Binder design against an ASCH domain-containing protein

The target is an ASCH domain-containing protein from Alkalicoccobacillus.

Target sequence: MIGGGWIMNHMMGLYDEPFALMKNGRKTVEVRLNDEKRQRLRVGDHIDFIKAPVQDDRLKMIVTELKKFESFRELYESVPIEDLGEEGMSVNQLLNETYLIYSQESEQKFGALAIYVEQVE

Starting minibinder sequence: SFEDFLKAAMKYLTENYSKEKLEAMDIGTLEKALAFHEALSAYIKANGEEGDTAEMALLLIKANVHTIRKLLKEKRAAAAQ

In silico complex, binder last:
Amino acid sequence: MIGGGWIMNHMMGLYDEPFALMKNGRKTVEVRLNDEKRQRLRVGDHIDFIKAPVQDDRLKMIVTELKKFESFRELYESVPIEDLGEEGMSVNQLLNETYLIYSQESEQKFGALAIYVEQVE
Amino acid sequence: SFEDFLKAAMKYLTENYSKEKLEAMDIGTLEKALAFHEALSAYIKANGEEGDTAEMALLLIKANVHTIRKLLKEKRAAAAQ
């Protein structure tokens, strides 16, 4: 059953390691391009994070805060790396990995989004 | 279709670059795996990075590259002893 009124349920994938870190409370912030799909997120919405690749588990989270940044560098310099579940990574290492997913052209067009979440259960 | 390519690519990556298989690879094989993943990322982004299937494929590539780079660092440090 979908929640009432303007509360939306979203689905997003997470691979094993970030999923486990979110499940155990070590990862409280997810990072995505602020593309049109992500621009539909609102504080108070729910996200079902689907464990990948096997899809044998899911986490229901509530969005508690959304922070927009013009770049992923600005985001990684502003959000504690530990809250991202990236303990031990430098900003440059994170950027190198981020640009495997997103082009710098898309970053310039849309910007980066920090999605703050808490477990619903 | 490109979506069929993406699904086949994710299956290929899952079957051939599991964490267990990556851990068994030597430095040279890991370097080739890294180059392959970087080339695949560039190919996917150039040919249609939009959509949920492309996002999942690129997230898988990122996860594998993270593991490969971590293993390279560990194995290179061990070899330098």

All structures and binding outcomes here are computed predictions, with no experimental measurements behind them.

1. What is the verdict on V65I, in the binder's fourth helix? Prediction: unfavorable, with much weaker binding. Like Val65, Ile65 rests against target Leu100, so the extra carbon finds no new partner. Meanwhile binder Lys62 loses its salt bridge to target Glu86. The larger side chain may disturb a close fit, and the starting design remains the template.

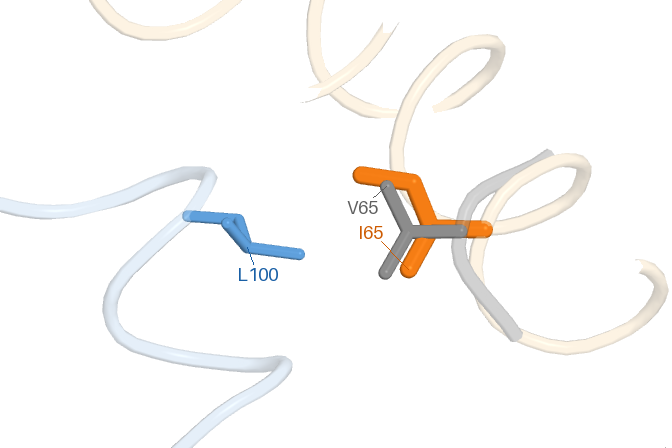
V65I beside target Leu100, with the old side chain gray, the new one orange and target residues blue. In every panel, a dashed line is a polar contact in that particular model; some don't hold up in repeat predictions, and the text doesn't count them.

2. After L58I, also in helix 4, does the binder attach better? Prediction: no, it attaches far less well. Leu58 lies against target Ile101, and Ile58 touches Tyr102 as well. Binder Ser41 and Lys45 add contacts with target Leu100 and Ile101, but the bridge from binder Lys62 to target Glu86 breaks. Isoleucine branches next to the backbone, which may put bulk where there is little room.

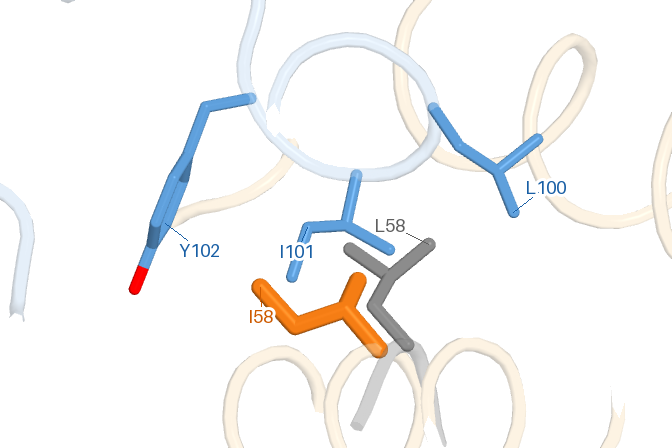
L58I with target Leu100, Ile101 and Tyr102.

3. If only mutants that improve binding are kept, does D52K qualify? Prediction: it does not, as binding goes down. Asp52, in binder helix 4, forms a salt bridge with target Lys37. The edit replaces that pairing with two positive charges close together, and their repulsion is the likely cost.

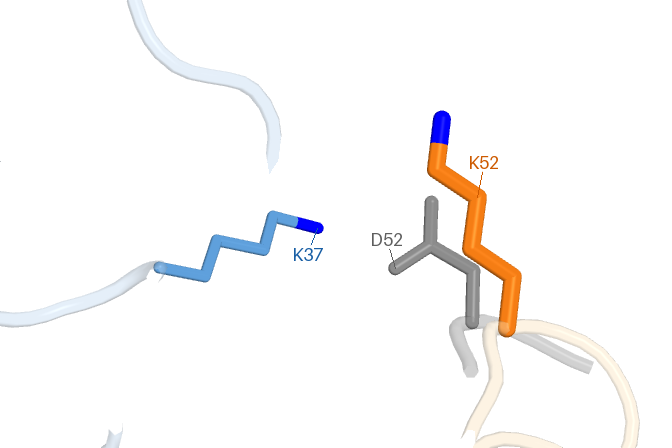
D52K beside target Lys37.

4. Which binds more strongly, the D52Y mutant or the template? Prediction: neither, as they look equivalent. Tyr52 gives up the bridge to target Lys37 and settles against target Met12. Either the new packing compensates or the bridge is worth little. This suggests that the lysine mutant suffers from more than the loss of the bridge.

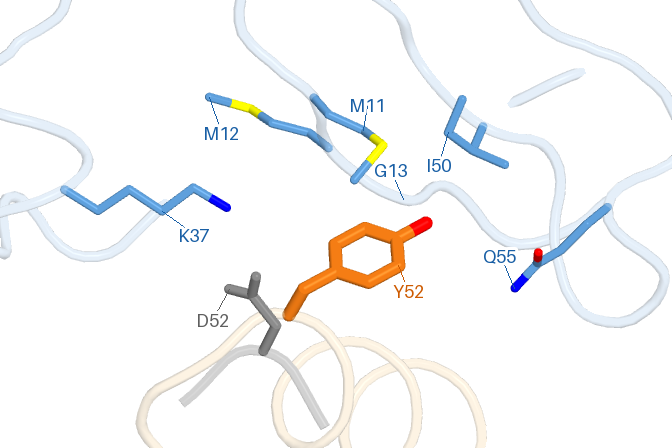
D52Y among target residues including Met12 and Lys37.

5. How does L59Y, in binder helix 4, affect binding? Prediction: favorably, with stronger binding. Leu59 touches only target Tyr15. Tyr59 keeps that contact, also packs against target Arg32 and Ile101, and hydrogen-bonds to Arg32, Tyr102 and the backbone of Val31. A ring tipped with a hydroxyl seems well suited to this partly greasy, partly polar site, even though binder Glu55 now sits near the like-charged target Asp35. This mutant becomes the template.

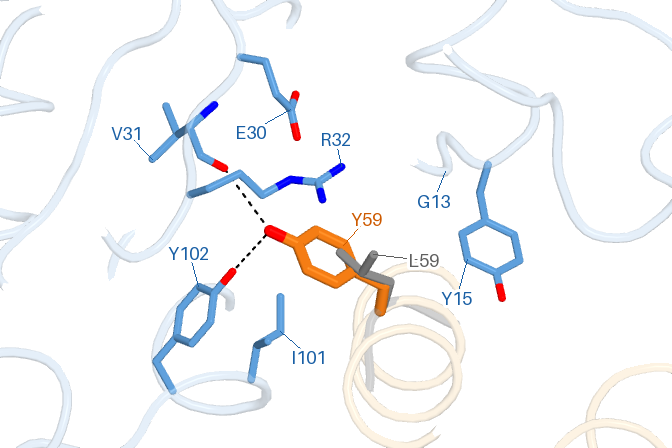
L59Y among target residues including Tyr15, Val31, Arg32, Ile101 and Tyr102.

6. Does L58K make the binder hold the target better? Prediction: no, it holds far less well. Lys58 lies against target Ile101 as the leucine does, and binder Ser41 and Lys45 again pick up contacts with target Leu100 and Ile101. The contacts do not explain the drop, though a long, charged side chain with no salt-bridge partner is plausibly costly beside a hydrophobic surface.

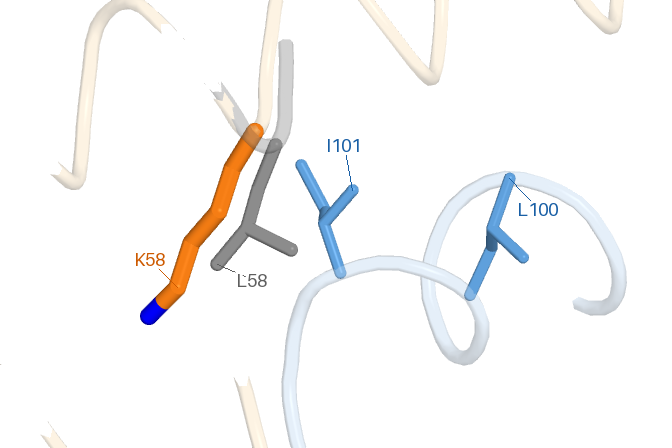
L58K with target Leu100 and Ile101.

7. Does S41W, in binder helix 3, qualify as an improvement? Prediction: it does not, as binding falls sharply. Trp41 keeps the serine's hydrogen bond to the backbone of target Leu100 and adds packing on that residue. However, binder Lys45 loses its hold on target Tyr99 and Leu100, and binder Tyr59 loses its bond to target Val31. Binder Glu50 gains a bond to target Ser103, while binder Asp52 nears target Arg38 and the like-charged Asp35. Such scattered changes suggest that the large ring shifts the whole binder.

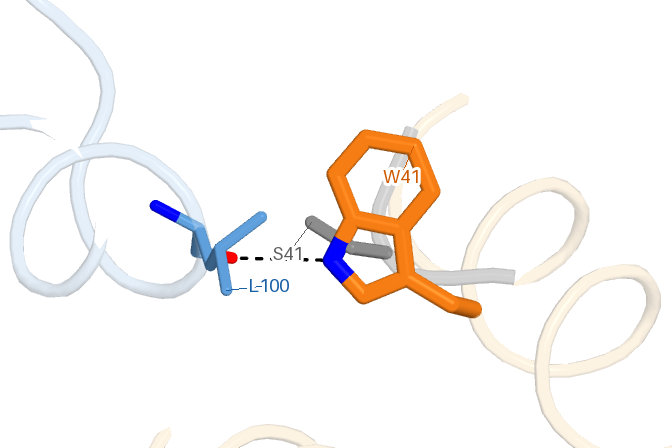
S41W beside target Leu100.

8. Ranked against the template, where does L58G stand? Prediction: the mutant appears stronger. Unlike the leucine, Gly58 only grazes target Leu100 and Ile101. Around it, new packing forms between binder Ser41 and target Leu100, binder Lys45 and target Ser103, and binder Asp52 and target Lys37. Binder Lys45 no longer packs on target Leu100, and binder Tyr59 drops its hydrogen bond to target Arg32. Glycine usually destabilizes a helix, but removing the side chain may let this one settle closer to the target. The template now carries L58G/L59Y.

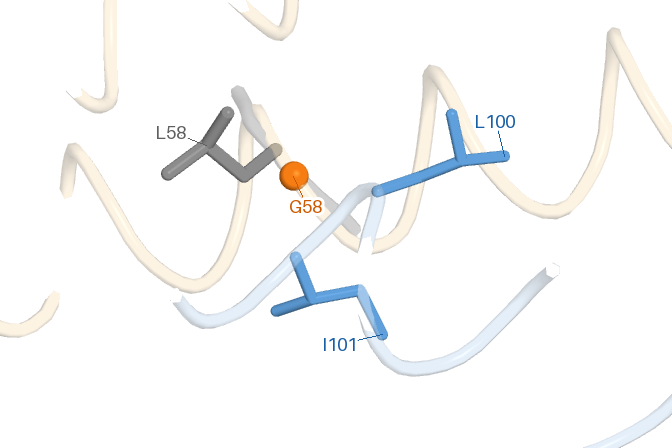
L58G with target Leu100 and Ile101.

9. What is the verdict on E55D, in binder helix 4? Prediction: unfavorable, with weaker binding. In the template, Glu55 bridges to target Arg32 and Arg38, and both packs against and hydrogen-bonds to target Tyr102. Asp55 keeps only the Arg38 bridge and is still near the negative target Asp35. Although binder Tyr59 regains its bond to target Arg32, aspartate seems one carbon too short to serve all these partners.

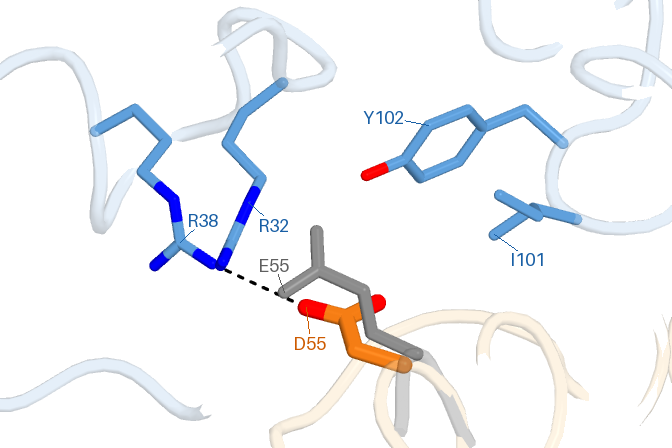
E55D with target Arg32, Arg38, Ile101 and Tyr102.

10. After E55L, does the binder attach better? Prediction: no, it attaches less well. Leu55 still packs against target Tyr102 and removes the like-charge pairing with target Asp35, but it can form neither the salt bridges nor the hydrogen bond. Binder Asp52 also stops packing on target Lys37. Together with the aspartate result, this suggests that the position needs both charge and reach.

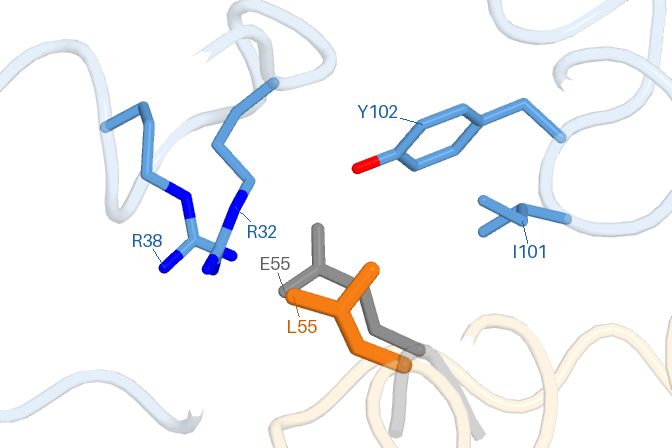
E55L with target Arg32, Arg38, Ile101 and Tyr102.

11. Does H66Y, in binder helix 4, earn a place by improving binding? Prediction: it does not, as binding goes down. His66 lies against target Met89 and Glu97 and hydrogen-bonds to Glu97. Tyr66 preserves the packing without that bond, probably because its hydroxyl sits farther out than histidine's ring nitrogens. Binder Arg69 also loses its hydrogen bond to target Asn96.

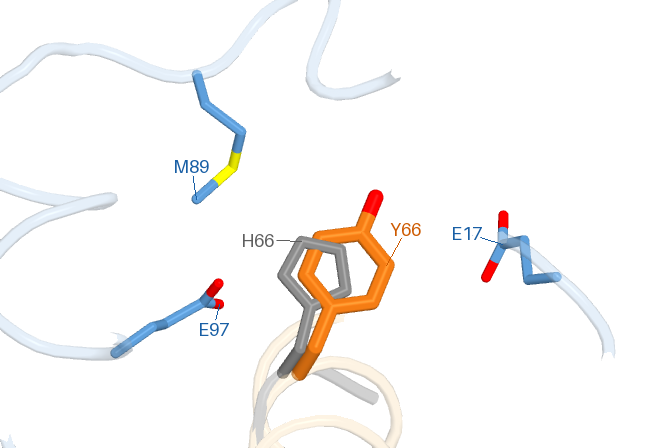
H66Y with target Glu17, Met89 and Glu97.

12. Which binds more strongly, the S41T mutant or the template? Prediction: the template, by a wide margin. Thr41 still touches target Leu100 but lacks the serine's hydrogen bond to its backbone. The contacts from binder Lys45 to target Ser103 and from binder Arg69 to target Asn96 also go. Since tryptophan keeps the backbone bond and fares badly too, added bulk is the likelier common cause.

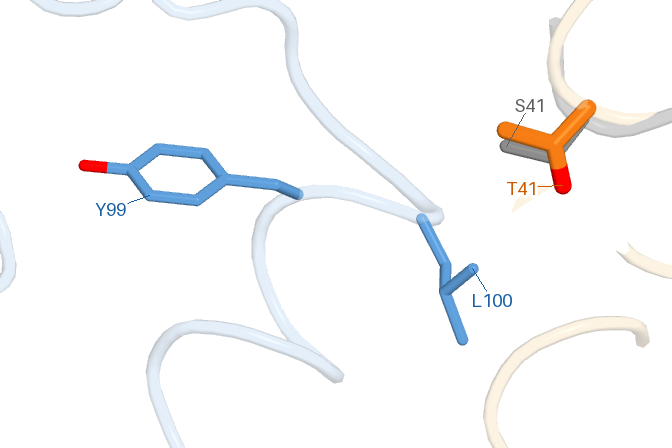
S41T with target Tyr99 and Leu100.

13. How does R69K, in binder helix 4, affect binding? Prediction: it makes no real difference. Arg69 hydrogen-bonds to target Asn96, whereas the shorter Lys69 finds no lasting partner. Binder Thr14, in helix 1, also slips away from target Pro53. Neither contact seems to contribute much, and the template is unchanged.

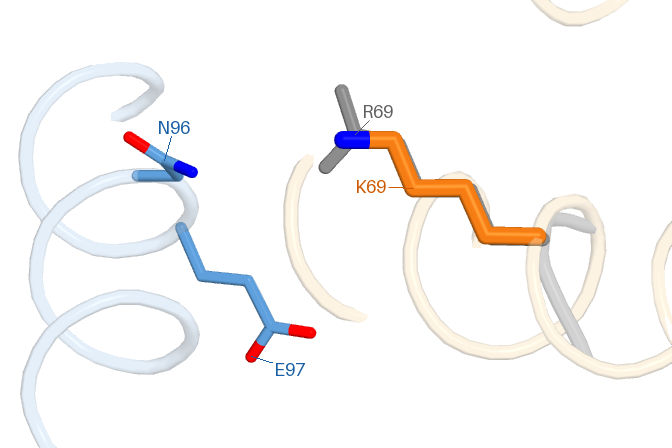
R69K with target Asn96 and Glu97.

14. Does G58I help the binder attach to the target? Prediction: no, it attaches far less well. Ile58 packs against target Ile101, which the glycine hardly reaches, and binder Tyr59 recovers its bond to target Arg32. In exchange, binder Lys45, Asp52 and Glu55 lose, respectively, packing on target Ser103, packing on Lys37 and the hydrogen bond to Tyr102. The side chain appears to act as a wedge, gaining a contact of its own at its neighbors' expense.

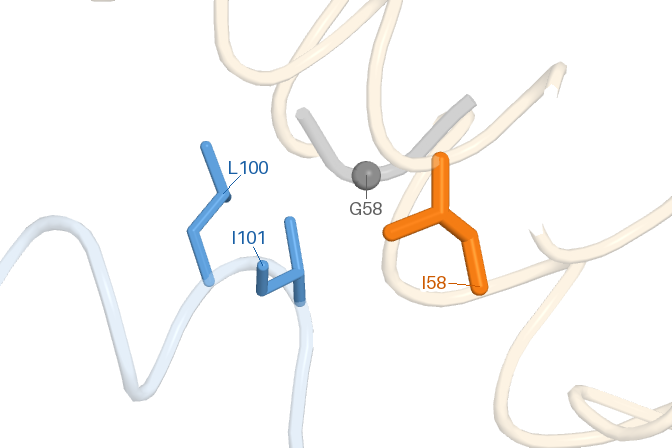
G58I with target Leu100 and Ile101.

15. If stronger binding is the requirement, does H66W qualify? Prediction: it does not, as binding declines. Despite its size, Trp66 only brushes target Met89 and Glu97, and histidine's hydrogen bond to Glu97 is gone. Binder Thr14 and Arg69 also let go of target Pro53 and Asn96. Both larger rings miss the Glu97 bond, which suggests that histidine's compact, polar shape matters.

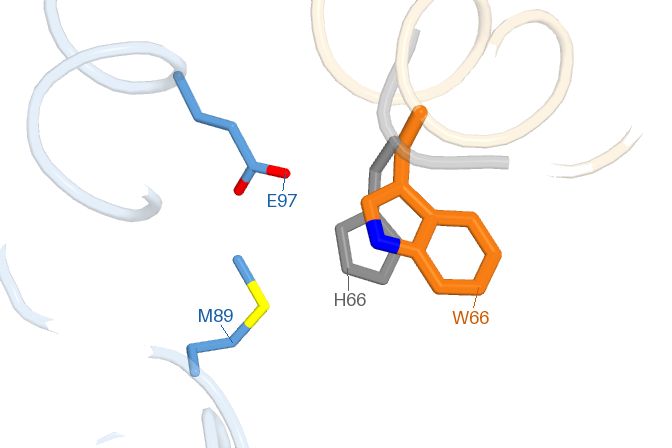
H66W with target Met89 and Glu97.

16. How does L60Y, in binder helix 4, rank against the template? Prediction: the two look equivalent. Tyr60 keeps the leucine's contact with target Tyr15 and extends to target Pro53. Binder Ala63 now touches target Tyr15, and binder Tyr59 bonds to target Arg32. However, binder Met56 loses both its packing and its backbone hydrogen bond with target Tyr15, and binder Thr14 leaves target Pro53. Gains and losses apparently cancel, so Leu60 stays.

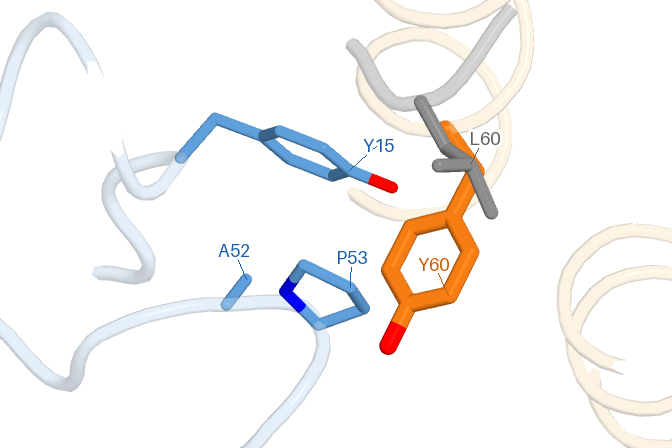
L60Y with target Tyr15, Ala52 and Pro53.

17. What is the verdict on R69N? Prediction: indifferent, with no real change in binding. Asn69 makes no stable contact in place of the arginine's bond to target Asn96, and binder Thr14 again parts from target Pro53. With lysine and asparagine both tolerated, neither that bond nor a positive charge here appears essential.

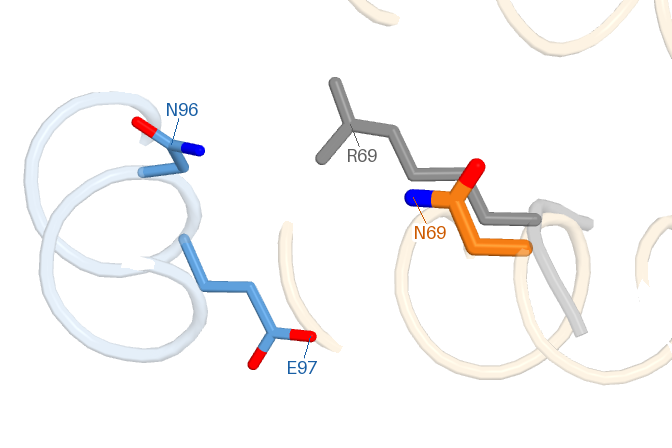
R69N with target Asn96 and Glu97.

18. After E50N, in the loop before binder helix 4, does the binder attach better? Prediction: no, it attaches about as before. Glu50 has no consistent partner on the target, and Asn50 only skims target Ser106. The bond from binder Arg69 to target Asn96 lapses, with little apparent cost. This loop position probably lies too near the edge of the interface for the edit to matter.

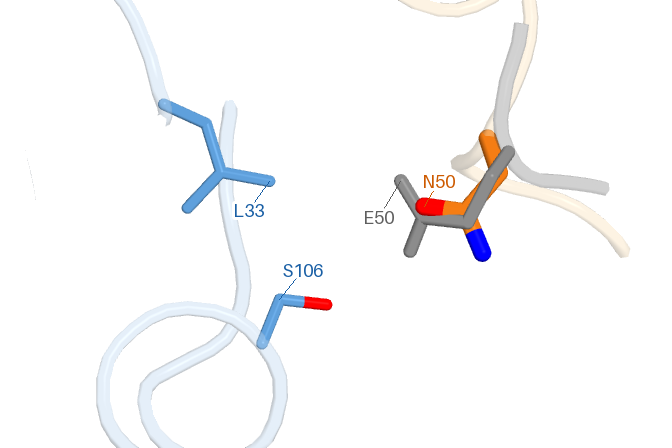
E50N with target Leu33 and Ser106.

The best design overall is the L58G/L59Y mutant. It is predicted to bind far better than the starting design, and its interface is modelled with confidence.

Final sequence: SFEDFLKAAMKYLTENYSKEKLEAMDIGTLEKALAFHEALSAYIKANGEEGDTAEMAGYLIKANVHTIRKLLKEKRAAAAQ

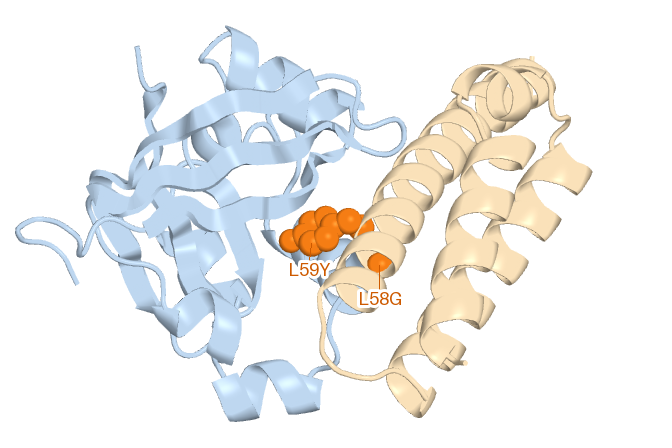
The final complex, with the target pale blue, the binder pale orange and the changed positions from L58G/L59Y shown as orange spheres.

For this target, the predictions favor a binder whose fourth helix carries most of the interface, supported by the third. Position 59 does better with tyrosine than with leucine, packing among target Tyr15, Arg32 and Ile101 and bonding to the Val31 backbone. Position 55 favors glutamate, which reaches target Arg32, Arg38 and Tyr102. Position 66 favors histidine, which bonds to target Glu97. Beside target Leu100 and Ile101, the smallest side chains tried do best: serine at 41, glycine at 58 and valine at 65.

Binder Lys45 bonds to the backbone of target Tyr99, binder Met56 lies on target Gly13 and Tyr15, and binder Lys62 bridges to target Glu86 and Glu97, but no edit tests these positions directly. Positions 50, 60 and 69 tolerate the edits tried, and position 52 accepts aspartate or tyrosine. The predictions argue against extra bulk at 41, 58 or 65, a positive charge at 52 facing target Lys37, a shorter or uncharged side chain at 55, and larger rings at 66.